# Refining a minibinder against the RimM PRC barrel

The binder covered a patch of largely hydrophobic strands, bordered by loops carrying polar and charged side chains, on the PRC barrel domain of ribosome maturation factor RimM from *Cereibacter sphaeroides*. All structures and effects on binding described here were computed, not measured.

Target sequence: DDEFYHADLIGLEVRDTGGALLGRVHAVHNHGAGDILEIAGAVGREGLLLPFTRAVVPTVDLAAGRIVADPPEGL

Starting 89-residue minibinder: LKYLRWLLEQFKAVIDNNGSAYLAFAIARIFARTAKREAKKHPKVEGEVVRKARELERLLDYYEKEGNASKEVLRTFYEKMQEILKLLQ

Here is the predicted structure of the unmutated complex.
């Protein structure tokens, strides 16, 4: 996450640690307090926002086109 | 509660930094949805939290349709988010 260009993140598949599809990265926002991933929800799921931190996004695999996220409880 | 607090902080930062109205509305909608889910863990305040979250959602719908994203409108959303979080601690 320290060396990723925002454009490289757009369109990546987002799954949780249990393998459930959350959606795809729609946009990356930064307003001075760190990067925020905007996830367009998979079919039947609402979209969500995630902090782009190692705790919440432990895996970014550009070659596979996938992000693994560990979202905060309740999401 | 950590995620709700993070959402509130991001909402404030978007307002303070003249950020995207789209992002501010998105944060508030996700906040309301998350708060209703969190309320299930807090039976004493569940009804009040859900009512306030639904009112926030109605305000978001109204102002989005009206095309009004003034700072006054956004502050109203911020205040309601703060009220909800205060109930949940």

At the start, binder helix 1 ran from target P72 and L75, across I36 and L49 to P51, and on to H31. Helix 2 lay along target H29, E38 and E46 to L49, and reached E73. Each round was compared with the best design up to that point, called the reference.

## Round 1: I30N + A39S

Introducing I30N + A39S raised the predicted affinity. In helix 2, I30 had rested against target L48 and L49, whereas N30 kept only L49. Position 39 made no stable contact either way, and binder R37 gained target L75. These contacts did not clearly explain the improvement. Both substitutions were carried forward.

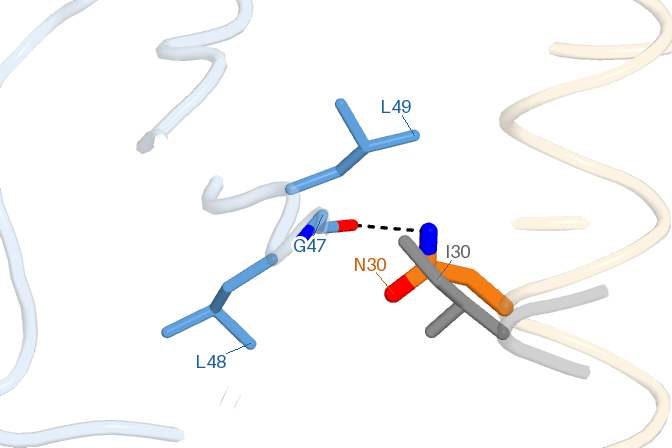
I30N beside target G47, L48 and L49, with the old side chain gray, the new one orange and target residues blue. Each close-up shows one of several predicted models, with close polar atoms joined by dashes; the text goes by what most predictions agree on, which may be fewer bonds.

## Round 2: A26L

The predicted effect of A26L was stronger binding. In helix 2, alanine had scarcely reached target L49, while leucine met target E38, E46, G47 and L49. In this background, the longer side chain may have filled spare room over the strands. The variant became the reference.

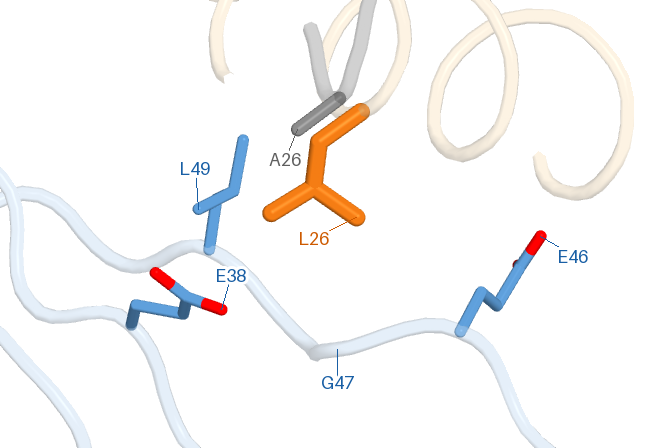
A26L with target E38, E46, G47 and L49.

## Round 3: Y3V + Q10W + Y22K

The Y3V + Q10W + Y22K variant was expected to bind far less tightly than the reference. In helix 1, V3 lacked the tyrosine's hydrogen bond to the target L49 backbone, and in helix 2, K22 lost the hold on target E38. W10 spread from target I36 to L49 and P51, while binder W6 lost target I36, L49 and L50, suggesting that the tryptophans competed for space. The reference was kept.

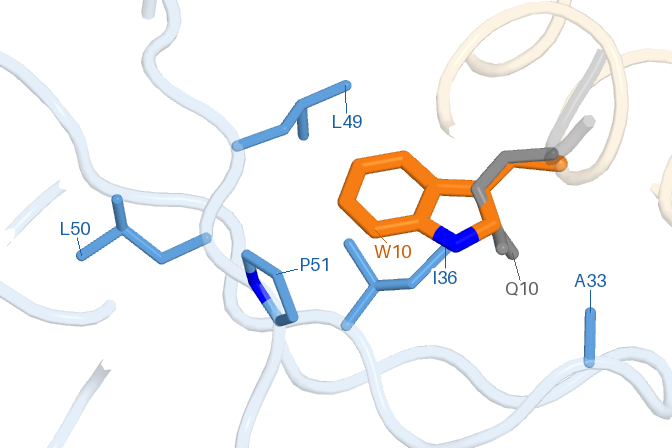
Q10W with target A33, I36, L49, L50 and P51.

## Round 4: G19K + L23H + T34A

G19K + L23H + T34A improved the modelled binding. In the binder's loop, K19 leaned against target H31, which glycine had only grazed. In helix 2, H23 kept target H29 and H31 but released L49, and position 34 stayed marginal to target G74. Binder A13 also gained target H31, while Y22 loosened against target E38. Fuller enclosure of H31 may have helped, and all three substitutions entered the reference.

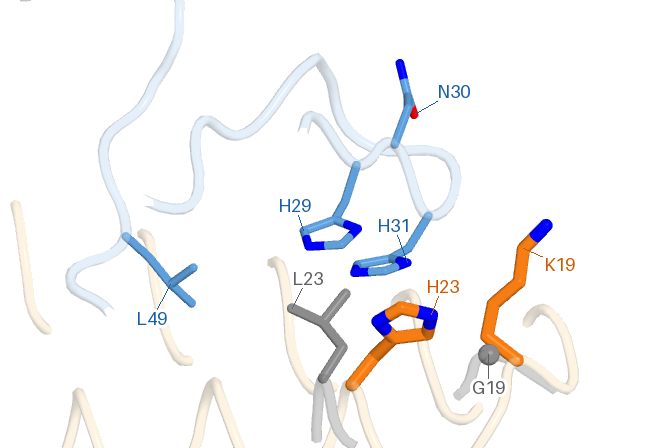
L23H and G19K with target H29, N30, H31 and L49.

## Round 5: N17I + Y22K

With N17I + Y22K, the computed affinity fell. In helix 1, I17 replaced a hydrogen bond to the target H31 backbone with nonpolar contact, and K22 gave up the tyrosine's hydrogen bond to target E38. Either loss could have been responsible, and neither substitution was kept.

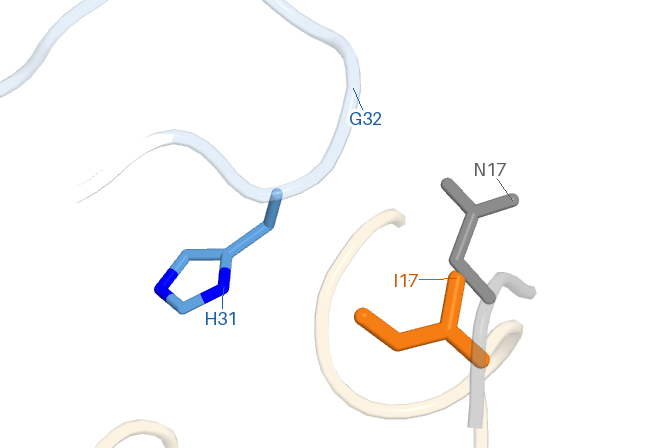
N17I beside target H31 and G32.

## Round 6: Y3I + K41N

Y3I + K41N left the predicted affinity lower. I3 retained target P72 and L75 and added P51, but like valine it could not hydrogen bond to the L49 backbone. In helix 2, N41 reduced a salt bridge with target E73 to a hydrogen bond. The extra nonpolar contact apparently did not compensate, and the reference stood.

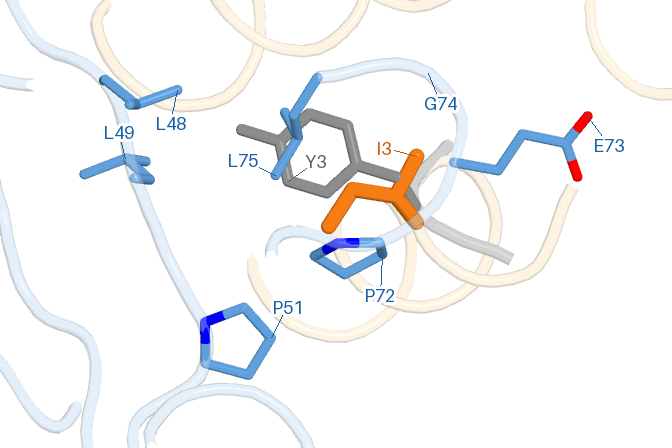
Y3I with target L49, P51, P72 and L75.

## Round 7: E38M + E66Q

Introducing E38M + E66Q into the binder raised its computed affinity. In helix 2, binder E38 had only brushed target G74, whereas M38 settled against E73 and G74. Replacing an acid with a flexible, nonpolar side chain plausibly suited this acidic loop. Position 66, in helix 3, made no lasting target contact, although an indirect contribution remained possible. Both substitutions were carried forward.

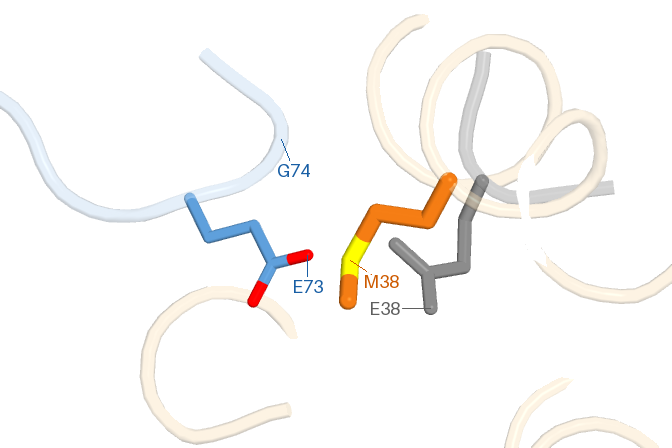
Binder substitution E38M beside target E73 and G74.

## Round 8: H23I + N30I

The expected effect of H23I + N30I was much weaker binding. In the reference, binder N30 by now hydrogen bonded to the backbone of target G47 and L49. Isoleucine still touched L48 and L49 but had no amide to satisfy that backbone, a likely cost. I23 added target L49 and binder Y22 regained target E38, while binder R33 lost its bond to the target E46 backbone. The variant was discarded.

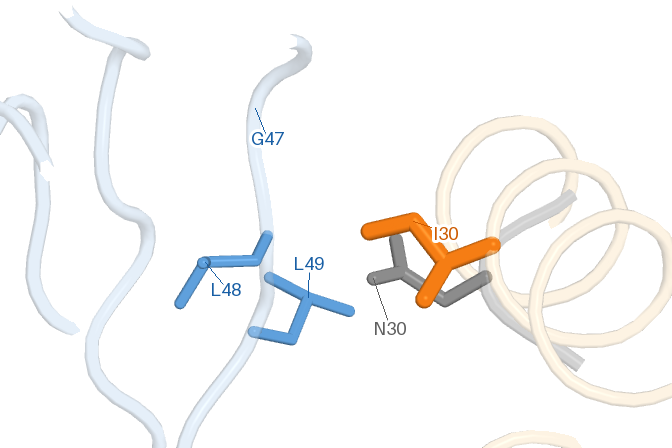
Binder substitution N30I with target G47, L48 and L49.

## Round 9: E9K + V14L + R37T

The E9K + V14L + R37T variant was predicted to bind less tightly than the reference. In helix 1, positions 9 and 14 kept their partners, target A33 and H31. In helix 2, T37 removed a positive charge near target R45 and touched G74, while binder N30 slipped off target L48. The contacts offered no clear explanation, and the reference was unchanged.

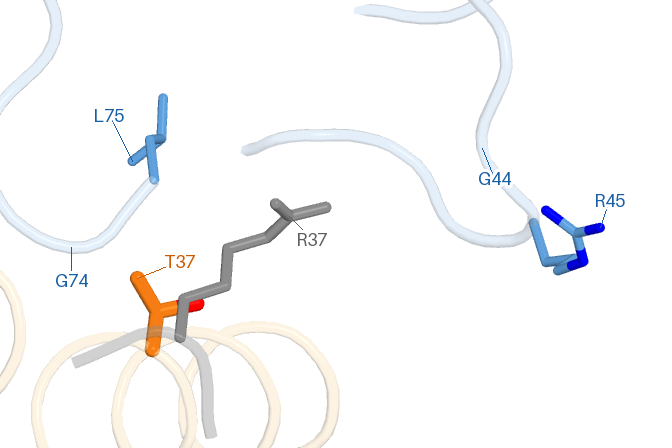
R37T with target G44, R45, G74 and L75.

## Round 10: L26A

L26A made about no difference to the modelled binding. Alanine withdrew from target E38 and G47 and hardly reached L49, and binder R33 lost its bond to the target E46 backbone. These losses did not account for a neutral result. The benefit of leucine in round 2 perhaps depended on neighbours that had since changed. The reference retained L26.

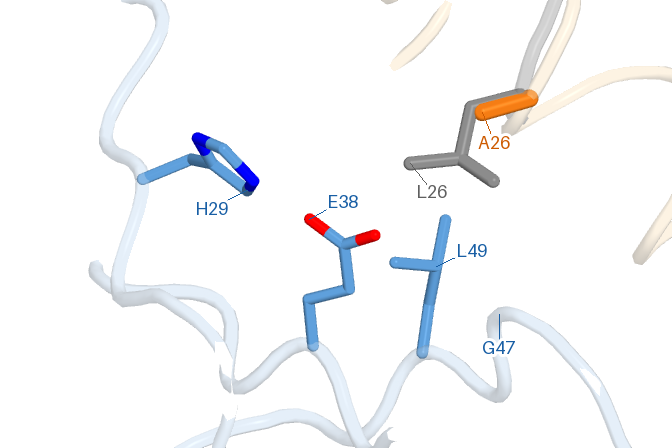
L26A with target H29, E38, G47 and L49.

## Round 11: L7V + Y22F + A34L

With L7V + Y22F + A34L, the predicted affinity fell sharply. Binder L7, in helix 1, had only skimmed target L49, as Y22 had target E38 and A34 target G74. The variant could not be placed reliably on the target, so its contacts and the cause of the drop remained unknown. It was set aside.

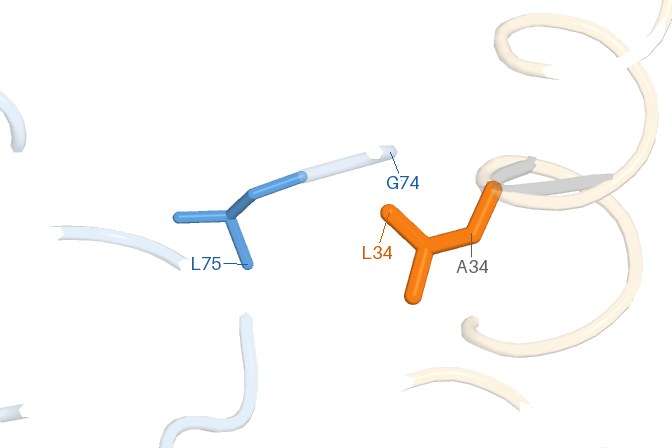
A34L near target G74 and L75, with the variant laid onto the reference's pose.

## Round 12: Y3R + L7S + K19H

Y3R + L7S + K19H left the computed affinity far lower. Y3 had engaged target L49, P72 and L75, L7 had bordered L49, and K19 had covered H31, but the variant's binding geometry was too uncertain to read. Charged or polar replacements in helix 1 may have disturbed hydrophobic packing, at the interface or within the binder. None of the substitutions was kept.

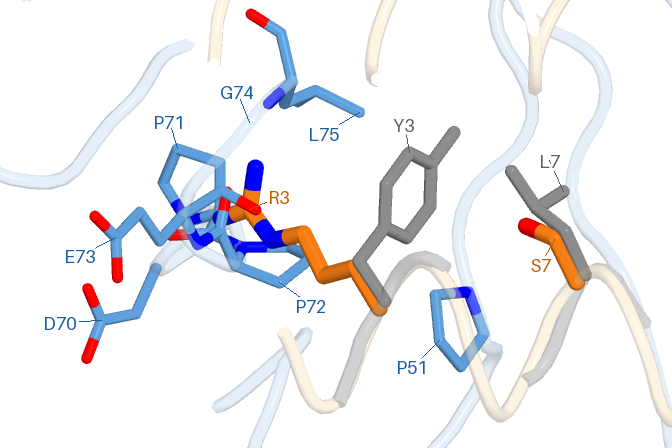
Y3R and L7S near target P51 and D70 to L75, with the variant superposed on the reference's pose.

## Round 13: A13E

Introducing A13E greatly lowered the predicted affinity. In helix 1, alanine had sat against target H31, but glutamate hardly met it. Binder E9 lost target A33, and Q10 and N17 lost their hydrogen bonds to the backbone of target A33 and H31, respectively. A long, charged side chain probably did not fit so close to this loop. The reference kept A13.

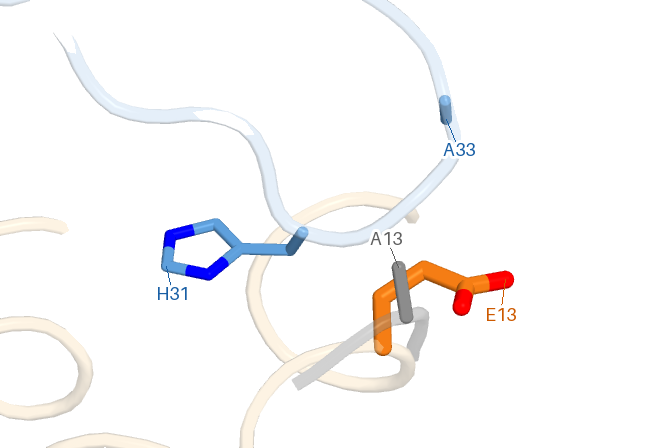
A13E beside target H31 and A33.

## Round 14: A34L + R37G

The computed effect of A34L + R37G was much weaker binding. L34 reached target G74 and L75 more fully than alanine, and G37 removed the like charge near target R45. However, binder M38 lost target G74, and E9 lost target A33. Leucine may have crowded the target loop, or glycine may have destabilized helix 2. The reference stood.

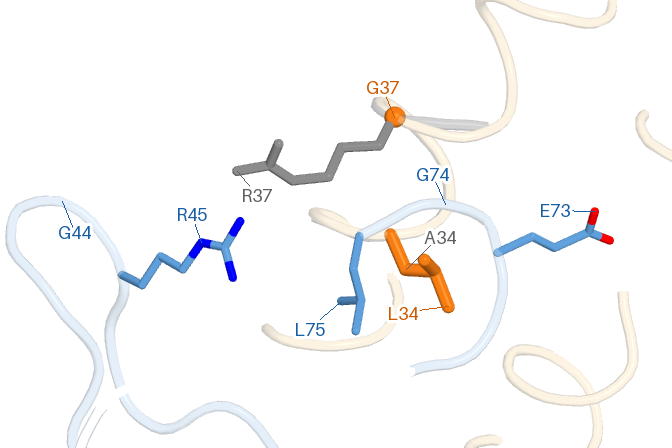
A34L and R37G with target R45, E73, G74 and L75.

## Round 15: W6V + V14S

The W6V + V14S variant was expected to bind far less tightly than the reference. In helix 1, W6 had spanned target I36, L49, L50 and P51, whereas valine reached only P51. S14 still touched target H31, and binder Y3 and Q10 picked up contacts. Uncovering the hydrophobic strands seemed the likeliest cause, though serine may have contributed. Neither substitution was kept.

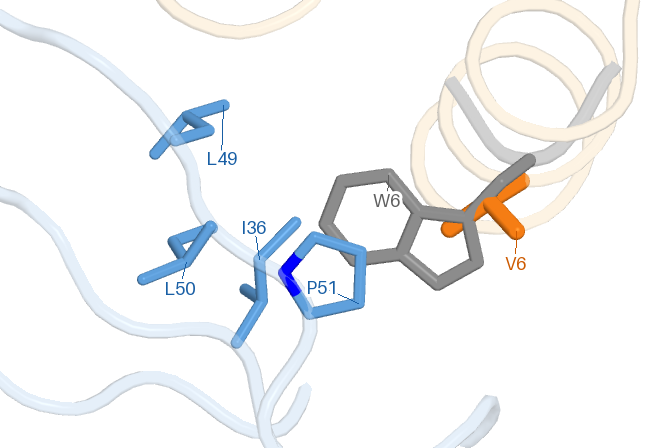
W6V with target I36, L49, L50 and P51.

## Round 16: H23I + L26V + N30T

H23I + L26V + N30T made the modelled binding much worse. I23 kept target H29 and H31, but V26 and T30 each touched only L49, and the hydrogen bonds from position 30 to the target backbone disappeared. Since alanine had been tolerated at 26, suspicion fell on positions 23 and 30, which had also changed together in round 8. The reference was retained.

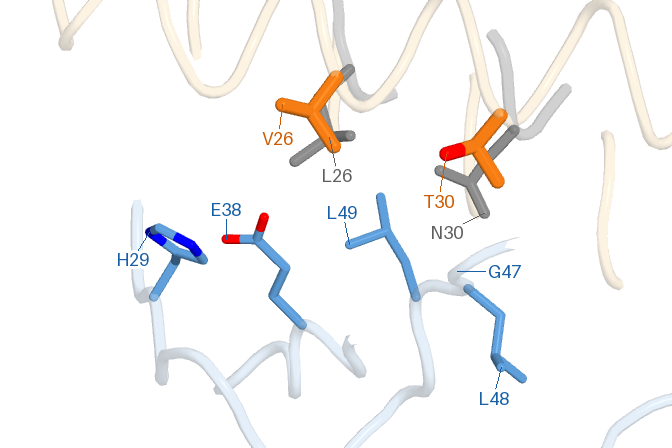
L26V and N30T with target E38, G47, L48 and L49.

## The final design

The best design came from round 7 and carried G19K + L23H + A26L + I30N + T34A + E38M + A39S + E66Q. It was predicted to bind far better than the start, with a confidently modelled interface.

Final sequence: LKYLRWLLEQFKAVIDNNKSAYHAFLIARNFARAAKRMSKKHPKVEGEVVRKARELERLLDYYEKQGNASKEVLRTFYEKMQEILKLLQ

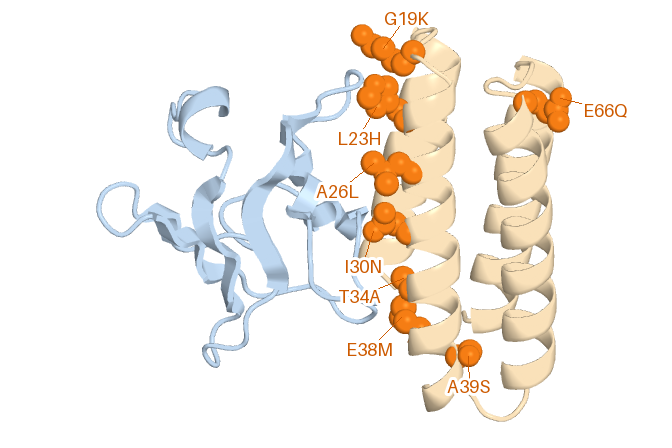
The whole final complex, with the target pale blue, the binder pale orange and side chains that differ from the start as orange spheres.

## What this target wants from a binder

Over the hydrophobic patch, the predictions favored large aromatics: binder W6 across target I36 and L49 to P51, and Y3 with its hydrogen bond to the L49 backbone. Around target H31, they favored a small A13 and designs with hydrogen-bonding N17 alongside K19 and H23. Along helix 2, they favored an amide at binder position 30 facing the target G47 and L49 backbone, with nonpolar M38 and positive K41 beside target E73. Leucine at 26 helped early but was later dispensable.

The predictions disfavored glutamate at 13, as well as variants that shrank the aromatics, traded hydrogen bonds for nonpolar contact, shortened L7, or replaced Y22 or R37. Leucine at 34 also appeared only in much poorer variants. Only positions 13 and 26 were changed alone, so the other preferences were inferred from combined substitutions.